# Reading a nanobody interface, side chain by side chain

The target, a DUF4890 domain-containing protein from Cytophagales: MTLKFVKHAFSVAMILVSLTSVAQQRQIGTPEERASRQTARMKETLQLSPDQESSVAAINLNYAKQAQSLLEAGGRNLKTAREARSMMKRKDDELEKVLSKDQFKQYQDIKEEMRDAMKERRRQRP

The starting binder, a nanobody of 114 residues: QVQLVETGGGLVQPGGSLRLSCTASGFSSSTYSMTWYRQAPGKQRELVAVIFNRSGRTNYTDSVRGRFTISRDNTKNMVYLQMNSLKPEDTAVYYCNVPSLNSWGQGTQVTVSS

In silico complex, binder last:
């Protein structure tokens, strides 16, 4: 096999490994993908300026990575739950410094809506 | 069983007005934020307006701010979009959406043309 064939085989193998890793994940995408989607939603809904979008993207990515590490290390227990709450509080404190007062209130509306939606799903479960 | 049905689209001259309505069924509209999106030919779908469920706060994309007004009537399970001072650039299919449920209506066409 020539060097060209080895390079093509390696490229295909790397693609297949990536697809397999994604398929084995039981969560919604990678931390990078989740942070990107959350940032896009916040930009649209809160009408972020370009400077705000950059700061929010960095914050969302950092905390998505921390959340992933916490889930991988801790599992579902009280220690992990306390750490997750502390992490969310730190994230909100950082966002409050970047967002305007009105934007931060809208962000809190989004979070409360998600909480209400989860409560509603639990009521609808058999 | 969640359904969203948009009505009120049509052909209108530049500077004219239209009022879009969204009828919700299968859920209480007061539980969730309600959103209008639009999609023009060859463009990506974009947010137009949002009304948040608890606070009643509203937000708009810059191109419609001051011309469009989102409102809701929870007793009728309806959300409205009042569109004033319409421009040809407002030509699109308009969609009612509940982001938390990822639920979309079929859309209503708005055409602004001489």

Residues are numbered sequentially along each chain, not by an antibody convention. Nothing here was measured: every structure and every outcome is a computed prediction.

The site was mostly helical, taking in target residues E44 to Q47 and a longer stretch from K105 to Q124. Along that stretch, acidic D109, E112, E113, D116 and E120 mingled with nonpolar I110, M114 and A117.

In the starting binder, S33 of the first binding loop (CDR1) and S100 of CDR3 both hydrogen-bonded to target E113. CDR2 laid F52 against target Q106, D109 and I110, while its R54 and R57 formed salt bridges. Framework residues Y37 and L47 met target E44. Each mutant was made from the best design so far, the incumbent, and compared with it.

## 1. Positions 33 and 57

Changing S to R at position 33 and R to W at position 57 was expected to leave affinity for the target about intact. Binder R33 kept the backbone hydrogen bond to target E113, replaced the side-chain one with a salt bridge, and reached target I110. Binder W57 rested against target Q106, giving up both a salt bridge to target D109 and a like-charge approach to target K105. Gains and losses may have cancelled, and neither change was kept.

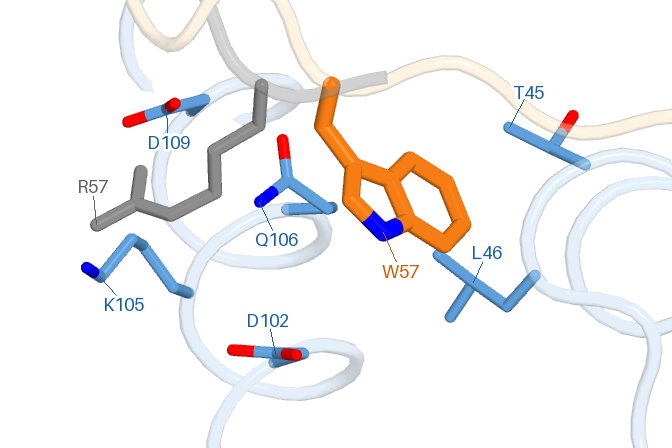
R to W at position 57, with the old side chain gray, the new one orange, and target residues including K105, Q106 and D109 blue. Dashes in these pictures mark polar contacts in a single prediction; the text follows the consensus of the predictions, so the two can differ.

## 2. Positions 33 and 100

With S to V at position 33 and S to D at position 100, predicted binding was severely impaired. Both serines had hydrogen-bonded to target E113, whereas the mutant could not be placed reliably on the target. Valine has no hydroxyl, and aspartate would bring one negative charge up to another, so either could have been responsible. The incumbent stayed.

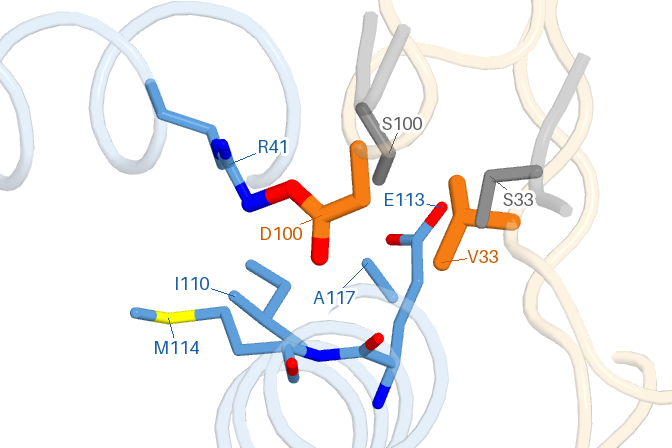
S to V at position 33 and S to D at position 100, with target I110, E113 and M114.

## 3. Positions 55 and 57

The mutant carrying S to G at position 55 and R to N at position 57 lost predicted affinity. Binder S55 had hydrogen-bonded to target D109, and binder R57 had formed a salt bridge with it. Removing both side chains may have loosened CDR2 in this background, but the new arrangement was too uncertain to tell. The pair was dropped.

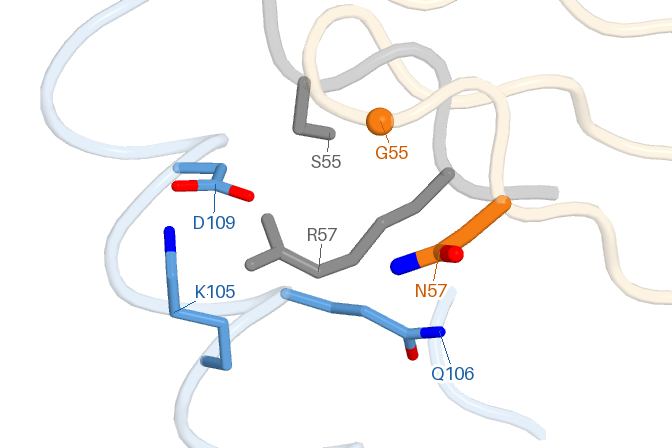
S to G at position 55 and R to N at position 57, with target K105, Q106 and D109.

## 4. Positions 58 and 59

For modelled binding, T to N at position 58 with N to T at position 59 was roughly neutral. Position 58 had only grazed the target. Binder N59 had hydrogen-bonded to target Q106 and the backbone of target T45, while the threonine leaned on target Q47 instead. Other shifts, including a backbone hydrogen bond from binder S55 to target D109, may have compensated. The incumbent stood.

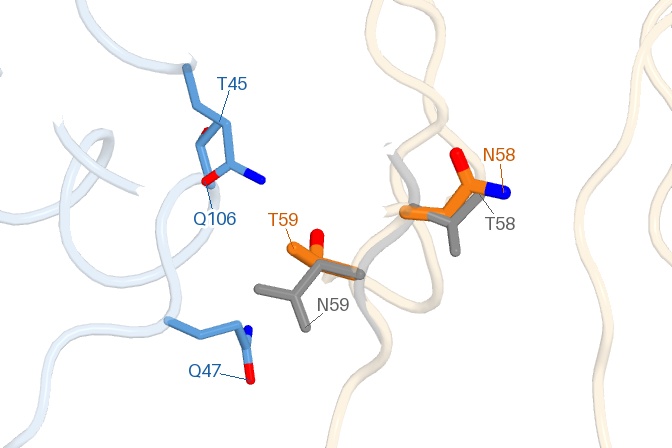
T to N at position 58 and N to T at position 59, with the old binder overlaid on the new pose near target T45, Q47 and Q106.

## 5. Positions 55 and 57

For S to G at position 55 with R to W at position 57, binding was predicted to deteriorate sharply. Both side chains that had bonded to target D109 were again gone, and no dependable complex emerged. The same tryptophan had been tolerated in mutant 1, so its effect apparently depended on its companion, or the glycine caused the loss. Neither was retained.

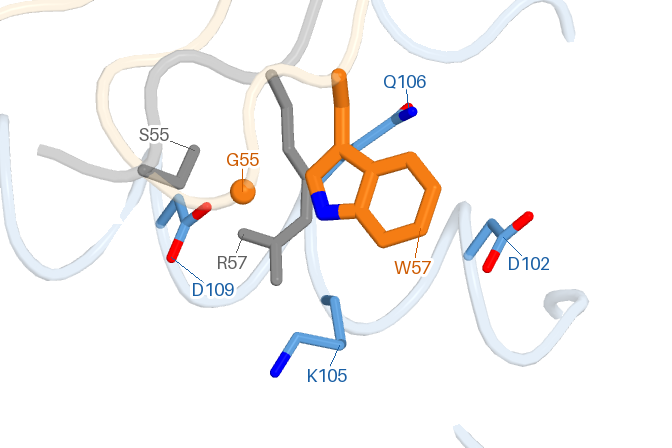
S to G at position 55 and R to W at position 57, with target D102, K105, Q106 and D109.

## 6. Positions 32, 33 and 52

Changing Y to N at position 32, S to Y at position 33 and F to Y at position 52 left a much weaker predicted binder, which was discarded. Binder Y32 had made only glancing contact, but S33 and F52 had sat directly against the target helix. Added bulk there might have spoiled the fit, although without a trustworthy structure no single change could be blamed.

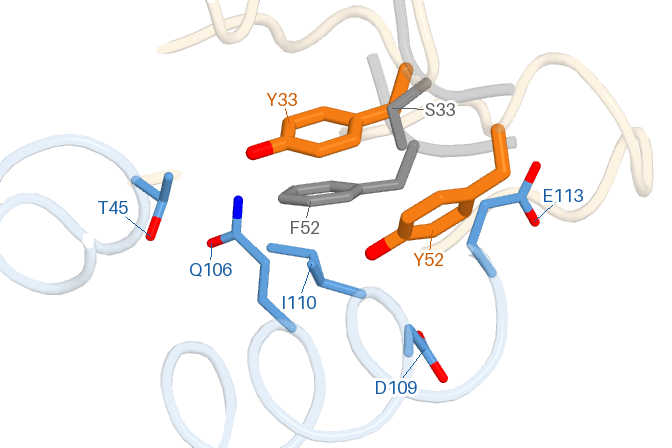
S to Y at position 33 and F to Y at position 52, with target Q106, D109, I110 and E113.

## 7. Positions 52 and 59

Changing F to T at position 52 and N to S at position 59 was expected to lower affinity greatly. The mutant had no clear placement and was set aside. Since binder N59 had been replaced without evident cost in mutant 4, the likelier cause was removal of the ring that covered target Q106, D109 and I110, though that change was not tested alone.

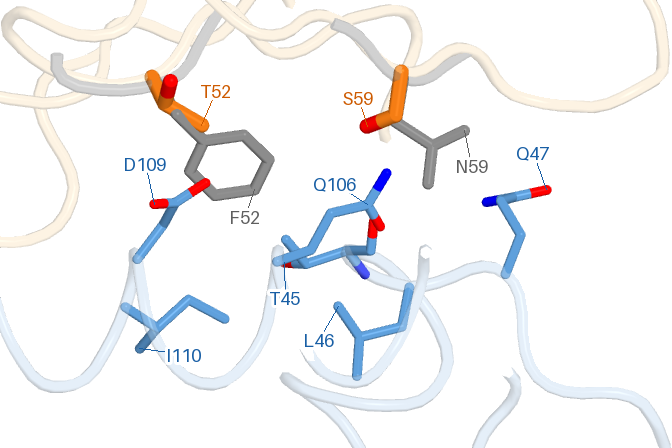
F to T at position 52 and N to S at position 59, overlaid on the earlier design's pose near target T45, Q106 and I110.

## 8. Positions 32 and 55

With Y to R at position 32 and S to N at position 55, computed binding was badly impaired. Binder Y32 had brushed target E113, A117 and E120, and binder S55 had bonded to target D109. Arginine might seem suited to such acidic surroundings, but the new contacts could not be resolved and the loss went unexplained. The starting design remained the incumbent.

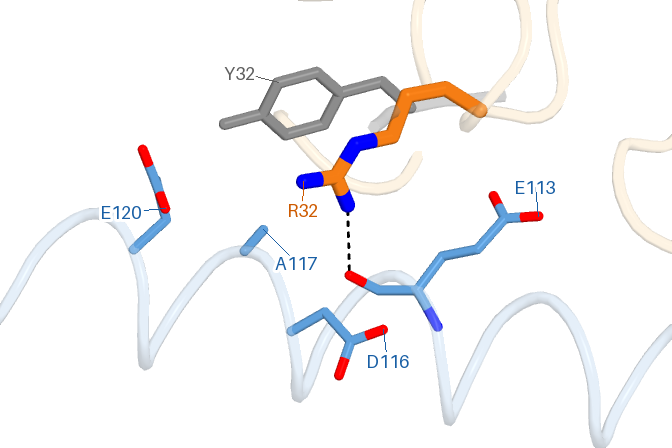
Y to R at position 32, with target E113, D116, A117 and E120.

## 9. Positions 31 and 99

The mutant with T to R at position 31 and P to G at position 99 gained predicted affinity. Binder T31 had lacked a steady partner, whereas R31 formed a salt bridge with target D116. Nearby, binder Y32 hydrogen-bonded to the backbone of that aspartate, and binder G26 made a backbone hydrogen bond with target R123, although framework Y37 lost its packing against target E44.

The closer engagement of CDR1 offered a plausible explanation. Binder G99 made no lasting contact, but removing a proline could also have relaxed CDR3. Both changes entered the incumbent.

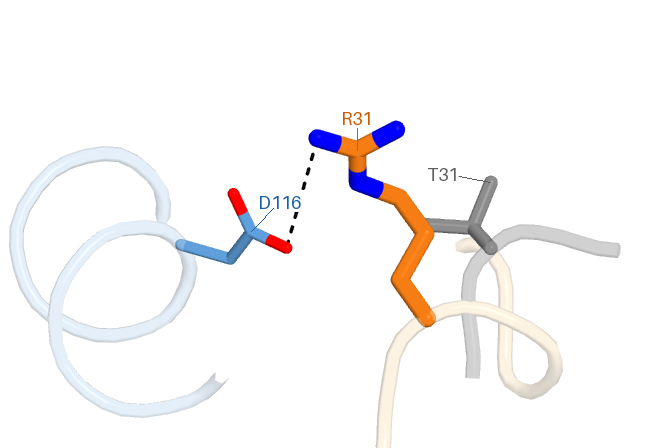
T to R at position 31, with target D116.

## 10. Positions 32 and 102

For predicted binding, Y to F at position 32 with N to D at position 102 was beneficial. Without its hydroxyl, the binder's ring lost the hydrogen bond to target D116, yet still lay across target E113, D116 and A117 and now reached E120. Binder G26 gained a backbone hydrogen bond with target Q124. Packing may have mattered more than the hydroxyl, though an indirect effect of position 102, which had no steady contact, remained possible. Both were carried forward.

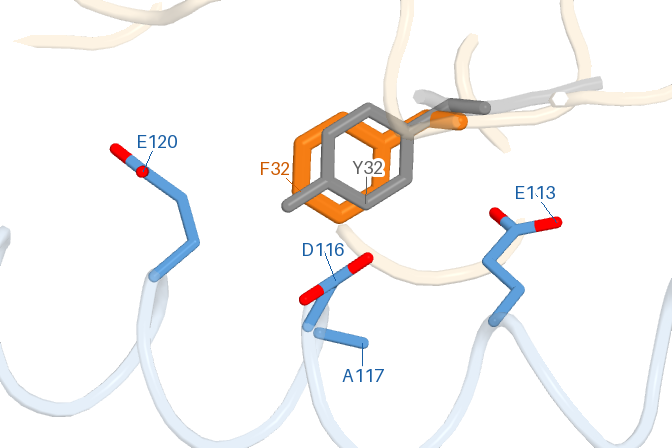
Y to F at position 32, with target E113, D116, A117 and E120.

## 11. Positions 55 and 100

For S to D at position 55 with S to D at position 100, modelled binding deteriorated steeply. The serines had hydrogen-bonded to target D109 and E113, respectively. Each change put a carboxylate where a hydroxyl had faced an acid, making repulsion a reasonable inference, although there was no reliable structure to inspect. The incumbent was unchanged.

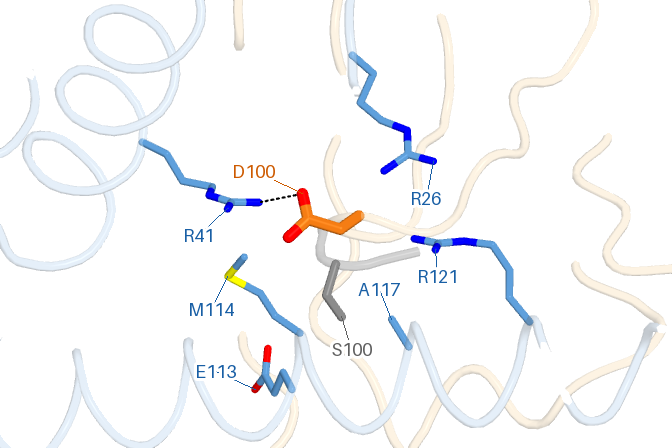
S to D at position 100, with target R41, E113, M114 and R121.

## 12. Position 55

Changing S to G at position 55 on its own left a stronger predicted binder, which became the incumbent. The hydrogen bond to target D109 vanished with nothing in its place, so contacts did not explain the gain. Glycine may have eased the turn of the loop. In mutants 3 and 5 it had come with a change at position 57 and an earlier background, so those losses had not revealed its individual effect.

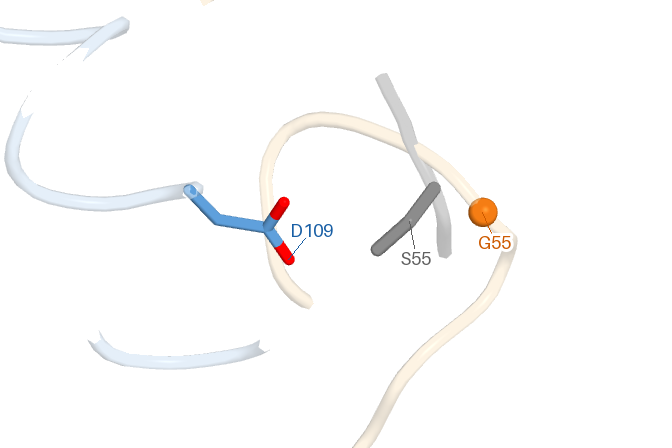
S to G at position 55, with target D109.

## 13. Positions 53, 57 and 100

Together, N to S at position 53, R to G at position 57 and S to T at position 100 were expected to raise affinity. CDR2 surrendered several contacts with target D109, including salt bridges from binder R54 and R57. In exchange, R54 bridged to target D116, and binder R54 and G56 made backbone hydrogen bonds with target K105 and Q106, respectively. Smaller side chains may have let the loop settle differently.

Binder T100 preserved the bonds to target E113 and R121 and added packing against target M114. All three changes were kept.

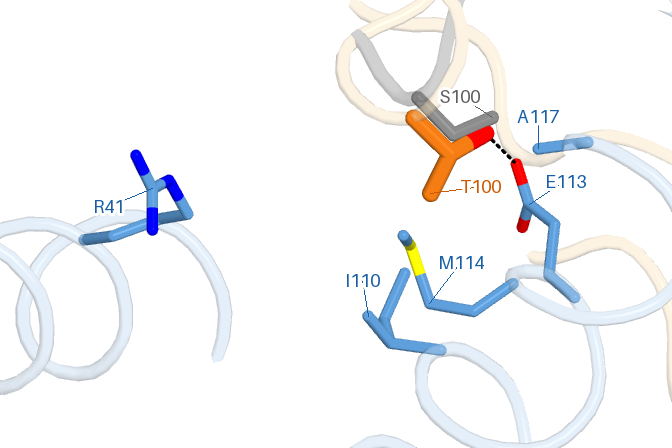
S to T at position 100, with target I110, E113, M114 and A117.

## 14. Position 30

With S to R at position 30, predicted binding was essentially unchanged. Neither side chain held a contact from this CDR1 position, and binder R54 lost its backbone bond with target K105. Extra positive charge seemed to offer little without an acid in reach, and the change was not adopted.

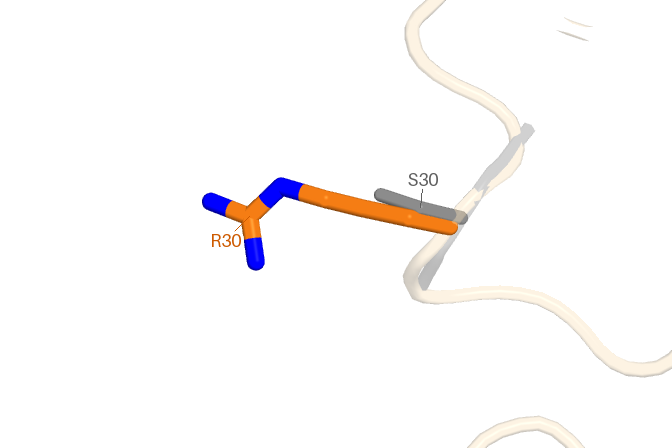
S to R at position 30, with no target residue near enough to draw.

## 15. Positions 52 and 54

The mutant with F to W at position 52 and R to K at position 54 lost predicted affinity. The larger ring retained target Q106 and I110 and added T45 and L46. Binder K54 formed its salt bridge with target E112 instead of D116, and its backbone bond with target D109 instead of K105. The contacts gave no clear reason for the loss, but broader packing evidently did not guarantee improvement. The incumbent stayed.

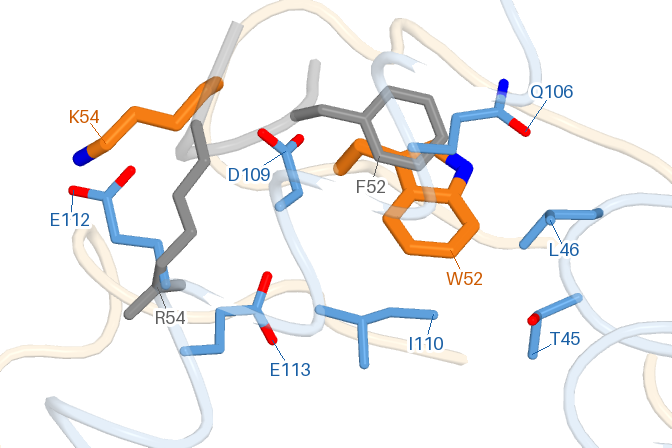
F to W at position 52 and R to K at position 54, with target T45, L46, I110 and E112.

## 16. Positions 33 and 55

For computed binding, S to G at position 33 with G to S at position 55 was about neutral. Binder G33 lost the side-chain hydrogen bond to target E113 but kept the backbone one, while the restored S55 bonded to target D109. The hydroxyl at position 33 therefore looked dispensable, at least in this pairing. Neither change was taken up.

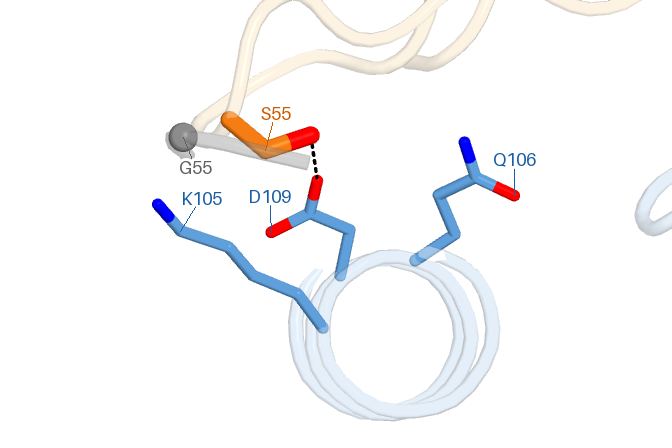
G to S at position 55, with target K105, Q106 and D109.

## 17. Position 100

For T to S at position 100, binding was predicted to persist much as before. The binder lost its packing against target M114 but retained the bonds to target E113 and R121. This reversal suggested that threonine's methyl group added little, and that the gain in mutant 13 owed more to CDR2. The incumbent kept T100.

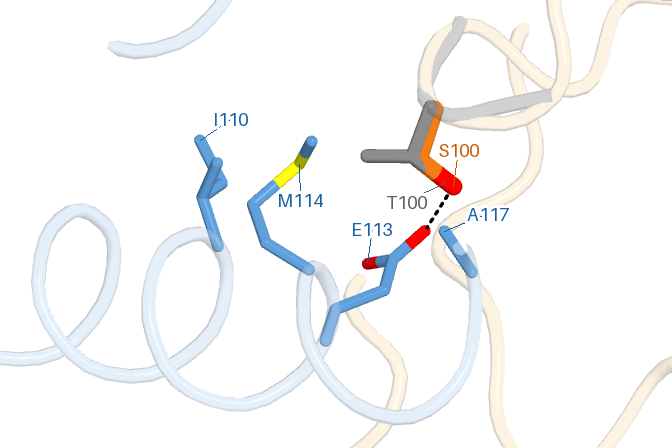
T to S at position 100, with target I110, E113, M114 and A117.

## 18. Positions 53 and 100

Changing S to K at position 53 and T to D at position 100 left a far weaker predicted binder. New salt bridges joined binder K53 to target E112 and D116, and binder D100 to target R41. However, D100 put a negative charge beside target E113 where a hydrogen bond had been, and binder R54 lost contacts with target K105, D109 and E112. Either cost might have outweighed the bridges, and the incumbent held.

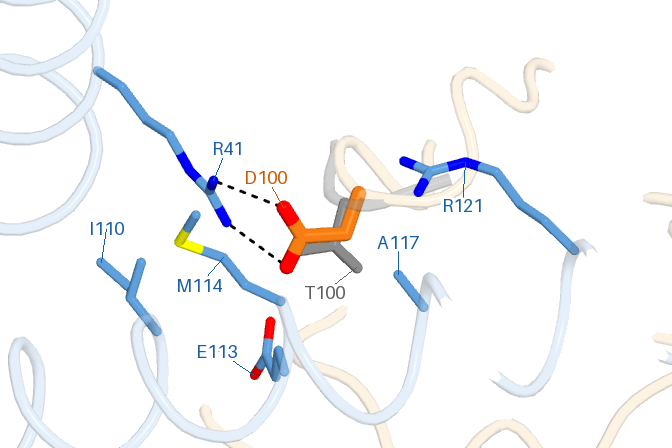
T to D at position 100, with target R41, E113, M114 and R121.

## What this target wants from a binder

The best design overall was mutant 13: QVQLVETGGGLVQPGGSLRLSCTASGFSSSRFSMTWYRQAPGKQRELVAVIFSRGGGTNYTDSVRGRFTISRDNTKNMVYLQMNSLKPEDTAVYYCNVGTLDSWGQGTQVTVSS

It differed from the start by carrying R31, F32, S53, G55, G57, G99, T100 and D102. Its predicted binding was far better, and its interface was modelled with confidence.

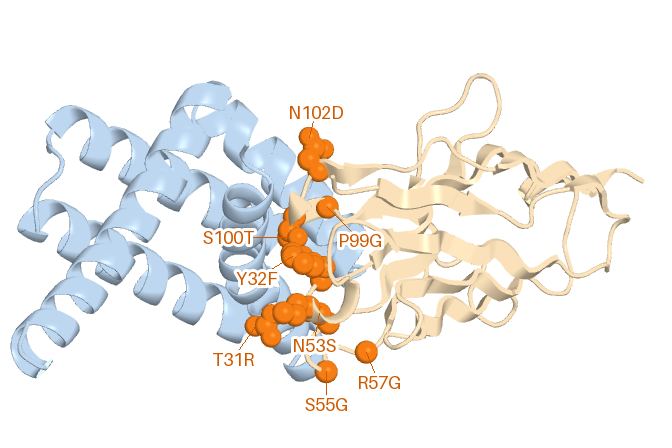
The final complex, with the target pale blue, the binder pale orange and the side chains that differ from the start as orange spheres.

The predictions favored a small hydroxyl-bearing residue, serine or threonine, at binder position 100 to meet target E113, supported by a backbone hydrogen bond from position 33. They favored phenylalanine at binder positions 32 and 52, covering target A117 and I110, and arginine at 31 and 54, within reach of target D116. In the later background, small residues at 53, 55 and 57 suited CDR2. Binder Y37, L47 and N59 held the patch from target E44 to Q47.

The clearest thing to avoid was aspartate at position 100: every mutant carrying it fared far worse in predicted binding, although it always came with another change. Combinations that replaced F52 or removed the ring at position 32 were also disfavored. Even on this acidic surface, the predictions favored added positive charge only where it found a partner and left the neighboring contacts in place.